The target was the bacterial molecular chaperone DnaJ, possibly just one domain of it: MGKYEEITKARKVLGLKEVATLQDIKNRYRELLKEWHPDLSNDNKEIRREKTVEIISAYRALMDYCEQYRFSFSKEEVEKYISPEEMWAKRFGRDPIWGNYSDDEQDEGI

The starting nanobody, numbered sequentially along its chain, was: QVQLVESGGGLVQPGRSLRLSCAASGYNIGYLDMAWYRQAPGKQRELVASITYRGSINYADSVKGRFTISRDNGKNTVYLQMNSLKPEDTAVYYCNVRNLDYWGQGTQVTVSS

Predicted complex (target, then binder):
């Protein structure tokens, strides 16, 4: 299995879209372990063990990918984002952002 | 569908060596923490050696310097090289995914004079 197929399988196991934050990955992992870990139920222990192995493997594949990712710290890359002060200046006199991005779909991606 | 199969056990004289293998199917052991346990008759299972998915290794004091755990992710297999075997090493040896109570069938090692 190639690297793309491995990462794609892992992403789908956790129910993640093609872009996700580290926190998204961690949240999905915790949610799935809470649902499936065999120590949390005596029912269907073998199935739960198999699912838990799959979840752990998917999580670790994605985290290893993320840890090996080379972030650019160049001036051009770093300056692409808005500082907190710039964000406040642009939003002064407006309601704070309170909504989530469309991450509600994470719970459906199992 | 997920299986751990131990092999390599047998009857050997004290001071000799054996190499145990644990072949996994249905999942990639490269992302799992793996361990060898053993259980002598009438005793509880005890940890012998462990290896984390990133390669950190731990041994029980009774086997340090004599046993070596390793893995070959390409063969999806964990090994236990057992040197300088003693009669007290006699046990059924089990491969395990750490902290998940997920065991192979075991392989018998008997060390007798």

All structures and effects on binding were predicted by computer, and none was measured.

## Variant 1: N28F/L100I

We began with two loops of the binder. N28 in CDR1 grazed the target's E6 and S57, while L100 in CDR3 packed against its T52 and I56.

This variant outperformed the starting design in silico and became the best design so far. F28 only brushed S57, but I100 added the target's R49 to its contacts, and the binder's Y53 gained a hydrogen bond to the target's D64. The branched isoleucine may have fitted the helix surface better, though neither substitution was tested alone.

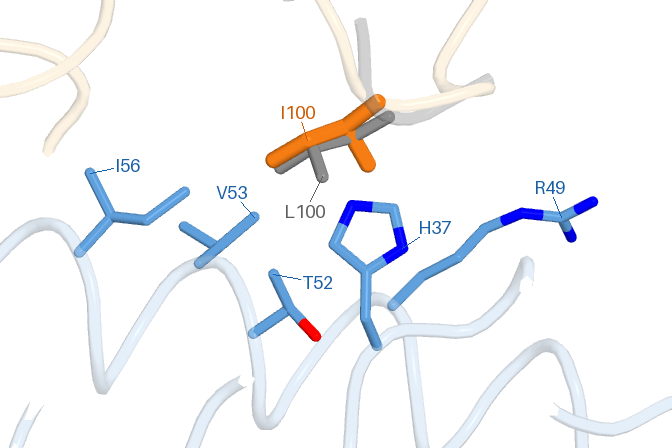
L100I is shown with the old side chain in gray, the new in orange, and target residues H37, R49, T52, V53 and I56 in blue. Here and below, any dashes link polar atoms that lie close in one sampled model; the text counts only contacts that most of the models share.

## Variant 2: Y53S/Y102G

Next came two binder tyrosines. Y53 in CDR2 lay against the target's R60 and hydrogen-bonded to D64, and Y102 in CDR3 covered the target's R49 and V53.

The pair underperformed badly in silico, and no reliable pose emerged. Removing both rings probably cost packing surface, and glycine may also have loosened CDR3.

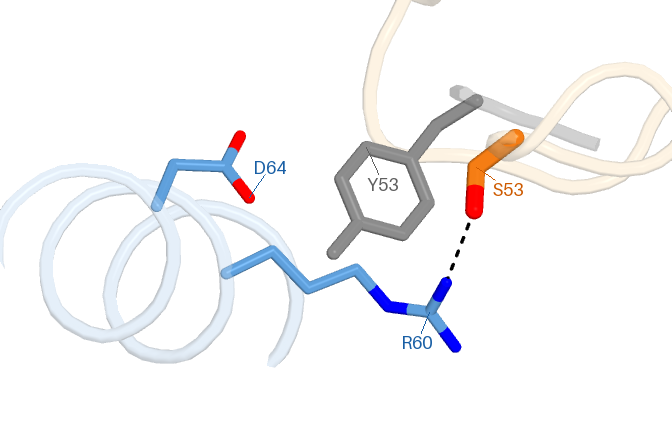
Y53S is shown with target residues R60 and D64.

## Variant 3: Y27N/Y53N

Here asparagine replaced the binder's Y27, which rested on the target's V53 from CDR1, and Y53, its contact with R60 and D64.

In silico, the variant underperformed the best design so far, and its placement was uncertain. A small polar amide was presumably a poor stand-in for a ring lying against valine or arginine.

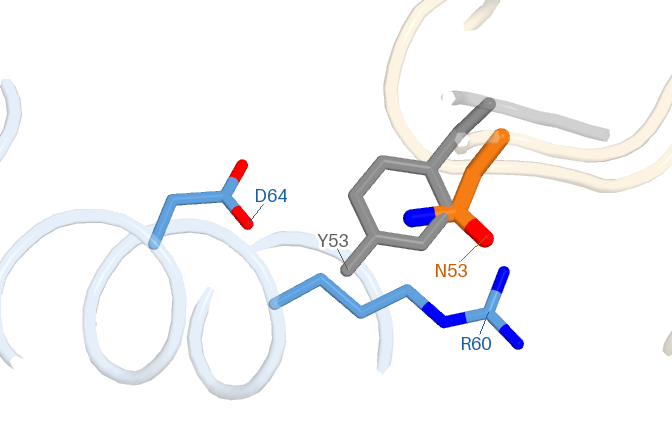
Y53N is shown with target residues R60 and D64.

## Variant 4: Y31F/L32S

In CDR1, the binder's Y31 hydrogen-bonded to the target's E6, packed against S57, R60 and A61, and bonded to R60 through the backbone. Its neighbor L32 touched the target's V53.

This combination underperformed in silico, without a dependable pose. Phenylalanine had no hydroxyl to offer E6, and serine gave up a hydrophobic contact, so either could have been responsible.

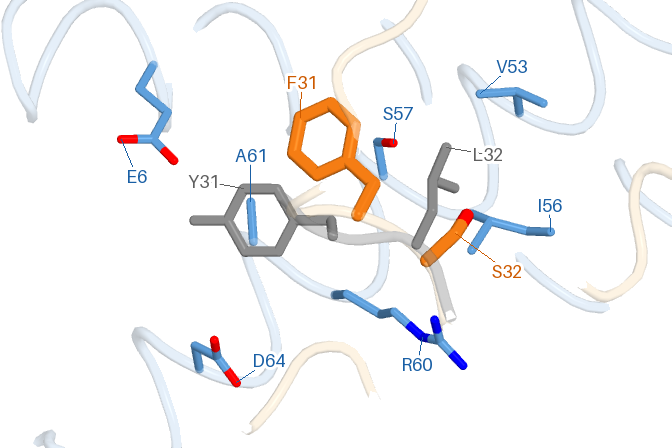
Y31F/L32S is overlaid on the earlier pose, with target residues E6, V53, I56, S57, R60, A61 and D64.

## Variant 5: N99H/Y102H

Two histidines then entered CDR3. The binder's N99 had just reached the target's H37, and Y102 had packed on R49 and V53.

The variant performed about level with the best design so far in silico and was not kept. H99 still grazed H37, while H102 retained only a light touch on R49. That suggested the tyrosine's packing at 102 was dispensable.

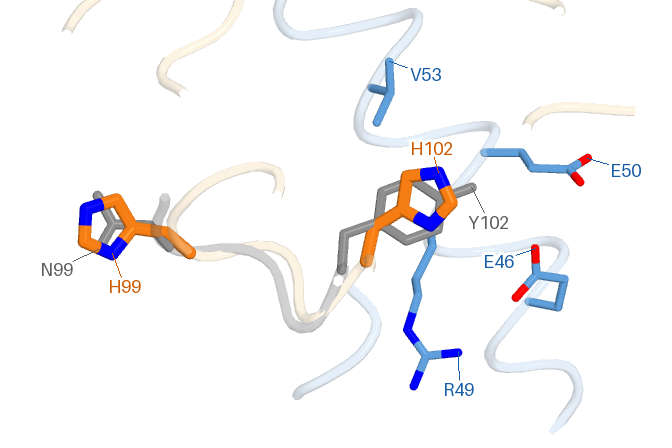
Y102H/N99H is shown with target residues E46, R49, E50 and V53.

## Variant 6: Y27E/D33W

Both substitutions fell in CDR1, where the binder's Y27 leaned on the target's V53 and D33 formed a salt bridge with R60.

The result underperformed by a wide margin in silico, and the model could not place it confidently. Tryptophan could not supply the negative charge, and glutamate at 27 probably suited neither V53 nor the target's nearby E50.

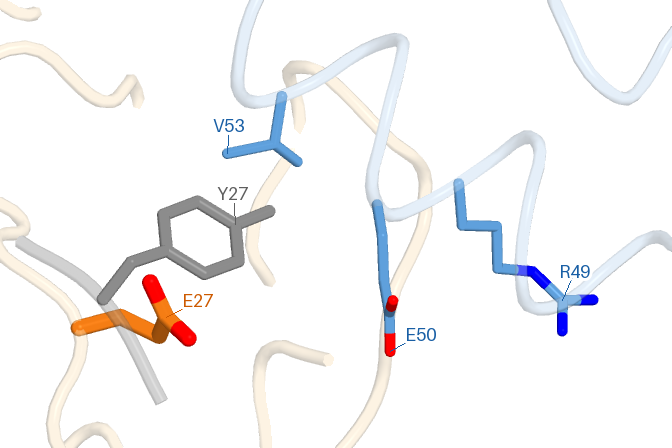
Y27E is overlaid on the earlier pose, with target residues R49, E50 and V53.

## Variant 7: D33G/D101E

Now we come to two binder aspartates. D33 paired with the target's R60, and D101 in CDR3 held R49 through a salt bridge and a backbone hydrogen bond.

Changing both gave a design that heavily underperformed in silico, with no trustworthy pose. Glycine ruled out one salt bridge, and the longer glutamate may have misaligned the other.

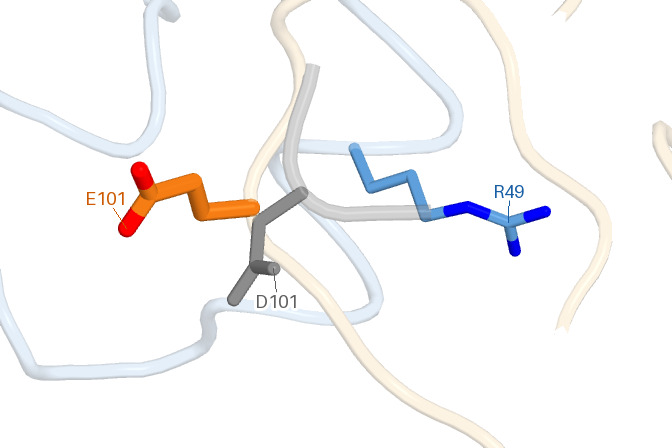
D101E is shown with target residue R49.

## Variant 8: L32A/D33E

This variant shortened the binder's L32, which touched the target's V53, and lengthened D33, the partner of R60.

It, too, underperformed greatly in silico, leaving the binding arrangement unresolved. The charge at 33 survived, so the trouble may have been glutamate's extra reach, the missing leucine, or both.

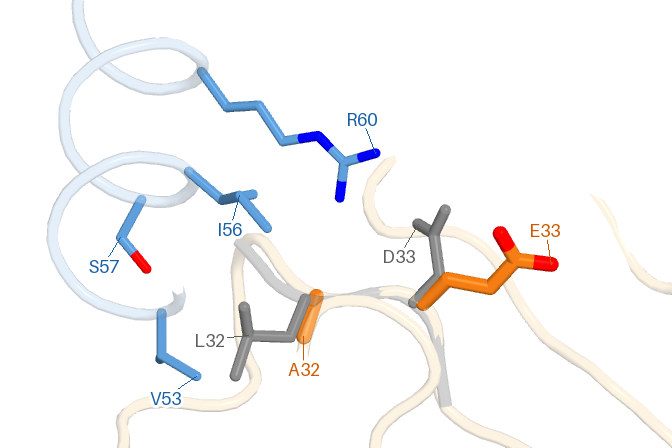
L32A/D33E is overlaid on the earlier pose, with target residues V53, I56, S57 and R60.

## Variant 9: Y31D/D33Y

Here two binder residues traded places: Y31, which contacted the target's E6, S57, R60 and A61, and D33, which paired with R60.

In silico, the swap underperformed severely and yielded no convincing pose. It likely put an acid near the acidic E6 while taking one away from R60.

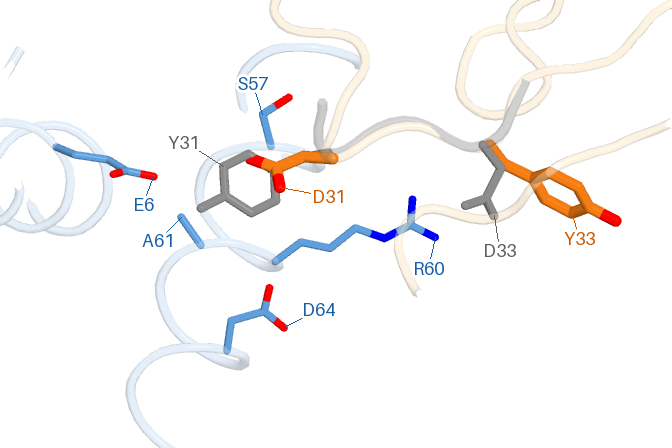
Y31D/D33Y is overlaid on the earlier pose, with target residues E6, S57, R60, A61 and D64.

## Variant 10: Y31W/Y102V

The binder's Y31, hydrogen-bonded to the target's E6 and resting on S57, R60 and A61, became tryptophan. Y102, over the target's R49 and V53, became valine.

This pair outperformed the best design so far in silico and replaced it. W31 preserved the hydrogen bonds to E6 and R60 and extended its packing to D64. V102 only skimmed R49, and the binder's Q1 met the target's E46. The binder's Y53 and R54 lost their bonds to D64.

A broader ring that could still donate a hydrogen bond was a plausible explanation, although valine may have contributed.

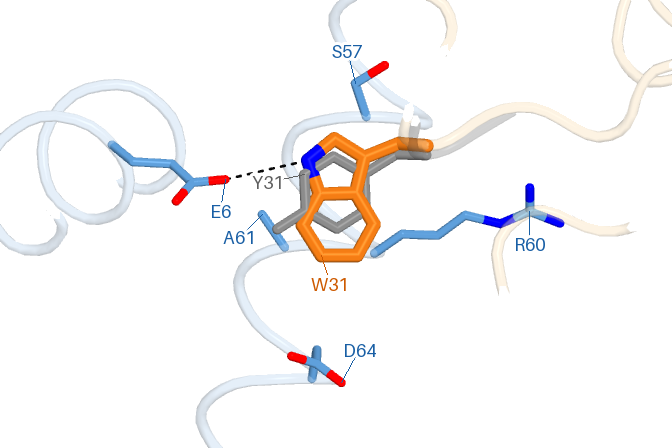
Y31W is shown with target residues E6, S57, R60, A61 and D64.

## Variant 11: Y27E/Y53L

On this new background, the binder's Y27 still rested on the target's V53, and Y53 on R60.

Replacing them produced a variant that underperformed sharply in silico and could not be positioned reliably. Leucine lacked a flat face for the arginine, but Y27E had also appeared in a poor variant before, so the cause remained ambiguous.

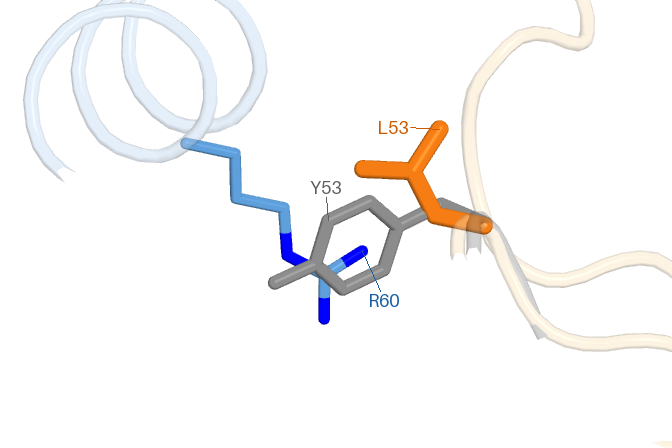
Y53L is overlaid on the earlier pose, with target residue R60.

## Variant 12: W31H/N99T

The binder's W31 spanned the target's S57, R60, A61 and D64 and hydrogen-bonded to E6. N99 by now packed against the target's I56.

With histidine and threonine there, the design markedly underperformed in silico, and its pose was doubtful. The smaller ring perhaps could not both cover the helix and reach E6, while branched threonine may have disturbed CDR3.

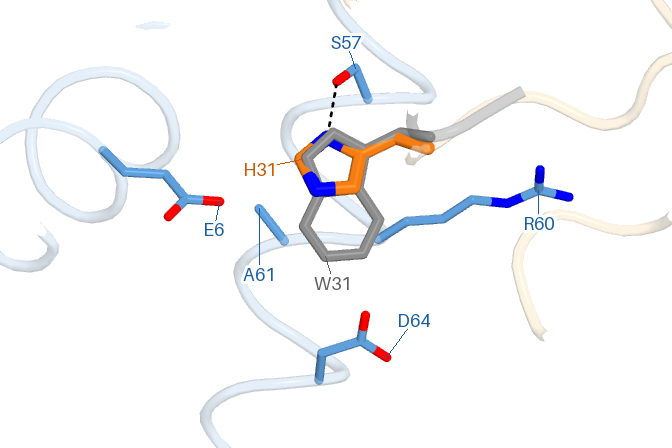
W31H is shown with target residues E6, S57, R60, A61 and D64.

## Variant 13: Y53R/R54I

In CDR2, the binder's Y53 lay on the target's R60, and R54 made a salt bridge with E67.

This variant underperformed by a long way in silico, with no credible placement. Arginine at 53 would have faced another positive charge, and isoleucine could not pair with E67.

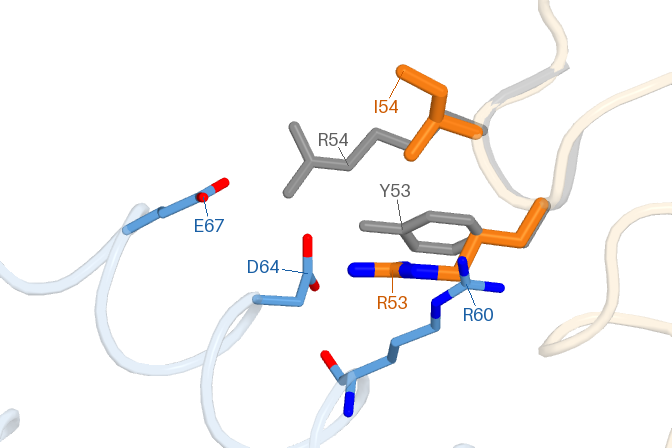
Y53R/R54I is overlaid on the earlier pose, with target residues R60, D64 and E67.

## Variant 14: G30K/I100A

The binder's G30 in CDR1 had no consistent contact with the target, while I100 packed against the target's T52 and V53.

The variant strongly outperformed the best design so far in silico and was carried forward. K30 formed a salt bridge with the target's E6, and A100 kept only T52. Elsewhere, the binder's framework residue V2 reached R49, L32 reached I56, and N99 made a backbone hydrogen bond to H37.

The new charge pair probably helped, and the smaller alanine may have let the loops settle closer. Their separate shares were unknown.

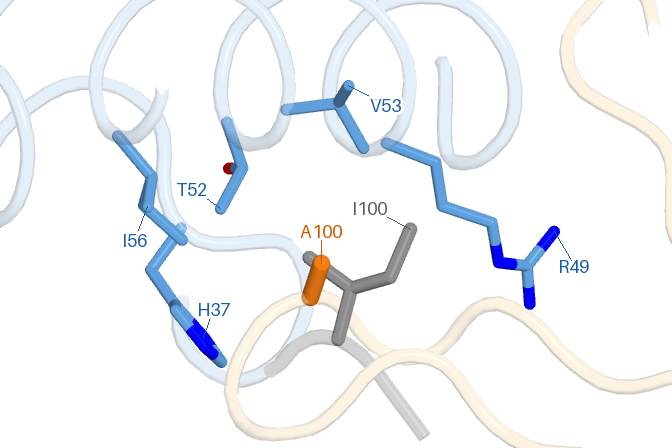
I100A is shown with target residues H37, R49, T52, V53 and I56.

## Variant 15: W31Y/A100L

Two binder positions then returned to their starting residues. W31 had linked the target's E6 with the stretch from S57 to D64, and A100 had touched only T52.

Although K30 remained, the reversion substantially underperformed in silico. Y31 kept the hydrogen bonds but no longer covered D64, which bonded again to the binder's Y53 and R54. L100 touched T52, V53 and I56, yet the binder's L32, N99 and D101 lost contacts with I56, H37 and P38, respectively.

Bulk at 100 may have held the loops away, or the smaller ring at 31 may have been the costlier change.

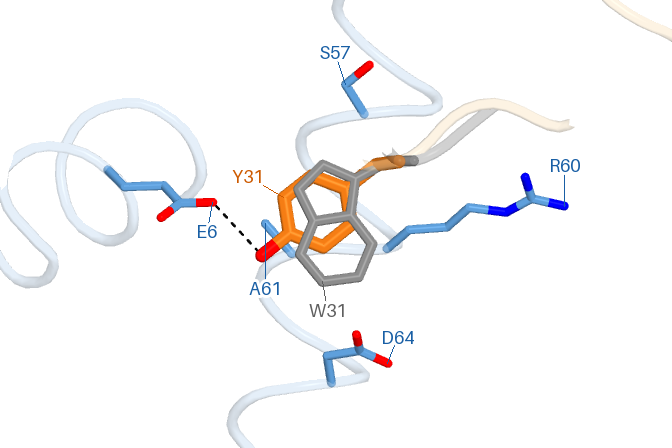
W31Y is shown with target residues E6, S57, R60, A61 and D64.

## Variant 16: L32V/R54K

These were conservative substitutions of the binder's L32, packed on the target's V53 and I56, and R54, paired with E67.

The design underperformed dramatically in silico. K54 kept the salt bridge, but V32 made only glancing contacts with V53, I56, S57 and R60, and the binder's V2 left R49. Valine was probably too short for this patch, though lysine could have played a part.

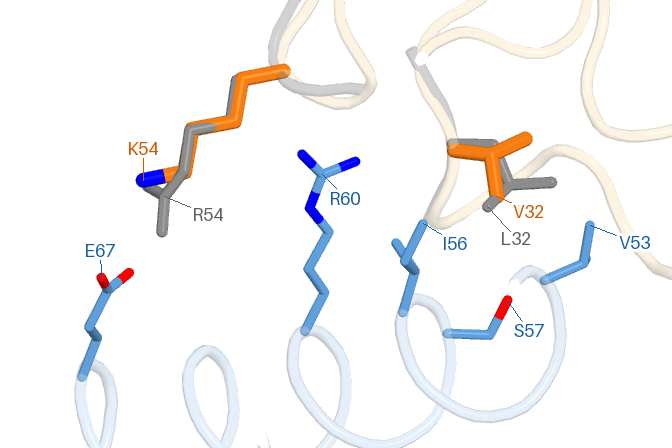
L32V/R54K is shown with target residues V53, I56, S57, R60 and E67.

## Variant 17: L32H/D33Y

Rings replaced the binder's L32, which sat against the target's V53 and I56, and D33, the salt-bridge partner of R60.

In silico, this variant vastly underperformed, and no firm pose was found. It presumably put a polar group on a hydrophobic patch and left R60 without its countercharge.

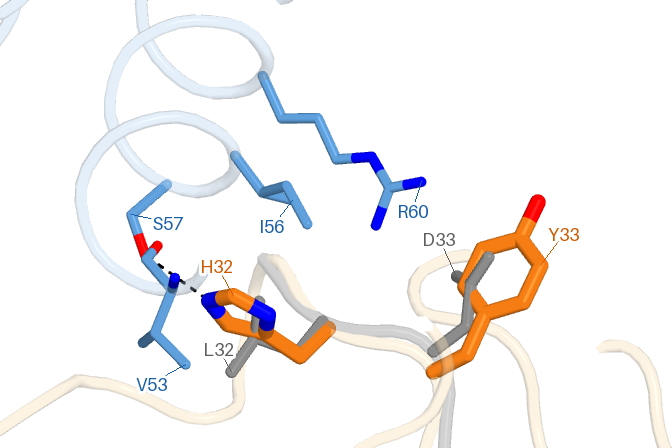
L32H/D33Y is overlaid on the earlier pose, with target residues V53, I56, S57 and R60.

## What the predictions favored

The best design overall was variant 14, which carried N28F/G30K/Y31W/L100A/Y102V and far outperformed the start in silico, with a confidently modelled interface: QVQLVESGGGLVQPGRSLRLSCAASGYFIKWLDMAWYRQAPGKQRELVASITYRGSINYADSVKGRFTISRDNGKNTVYLQMNSLKPEDTAVYYCNVRNADVWGQGTQVTVSS

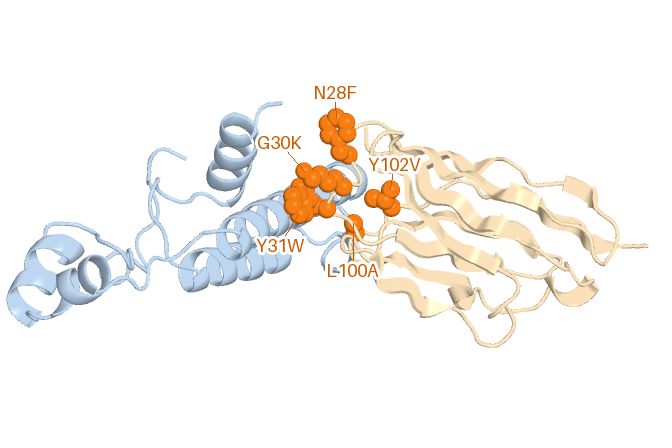
The final complex is shown with the target in pale blue, the binder in pale orange, and side chains that differ from the start as orange spheres.

So what did this target want? The predictions favored hydrophobic packing along its helix, from the binder's Y27 and L32 on V53, with L32 also on I56. They favored a broad, hydrogen-bonding ring at binder position 31, a tyrosine at 53 against R60, and a small residue at 100, while 102 tolerated histidine or valine.

Around that core they favored matched charges: binder D33 and D101 for the target's R60 and R49, and binder K30 and R54 for its E6 and E67.

Every variant that replaced the binder's Y27, L32, D33, Y53, R54 or D101 underperformed in silico, even when the change was conservative. Substitutions always came in pairs, so these lessons remained inferences, but the predictions argued against shrinking the hydrophobic contacts, disturbing the salt bridges, or setting like charges face to face.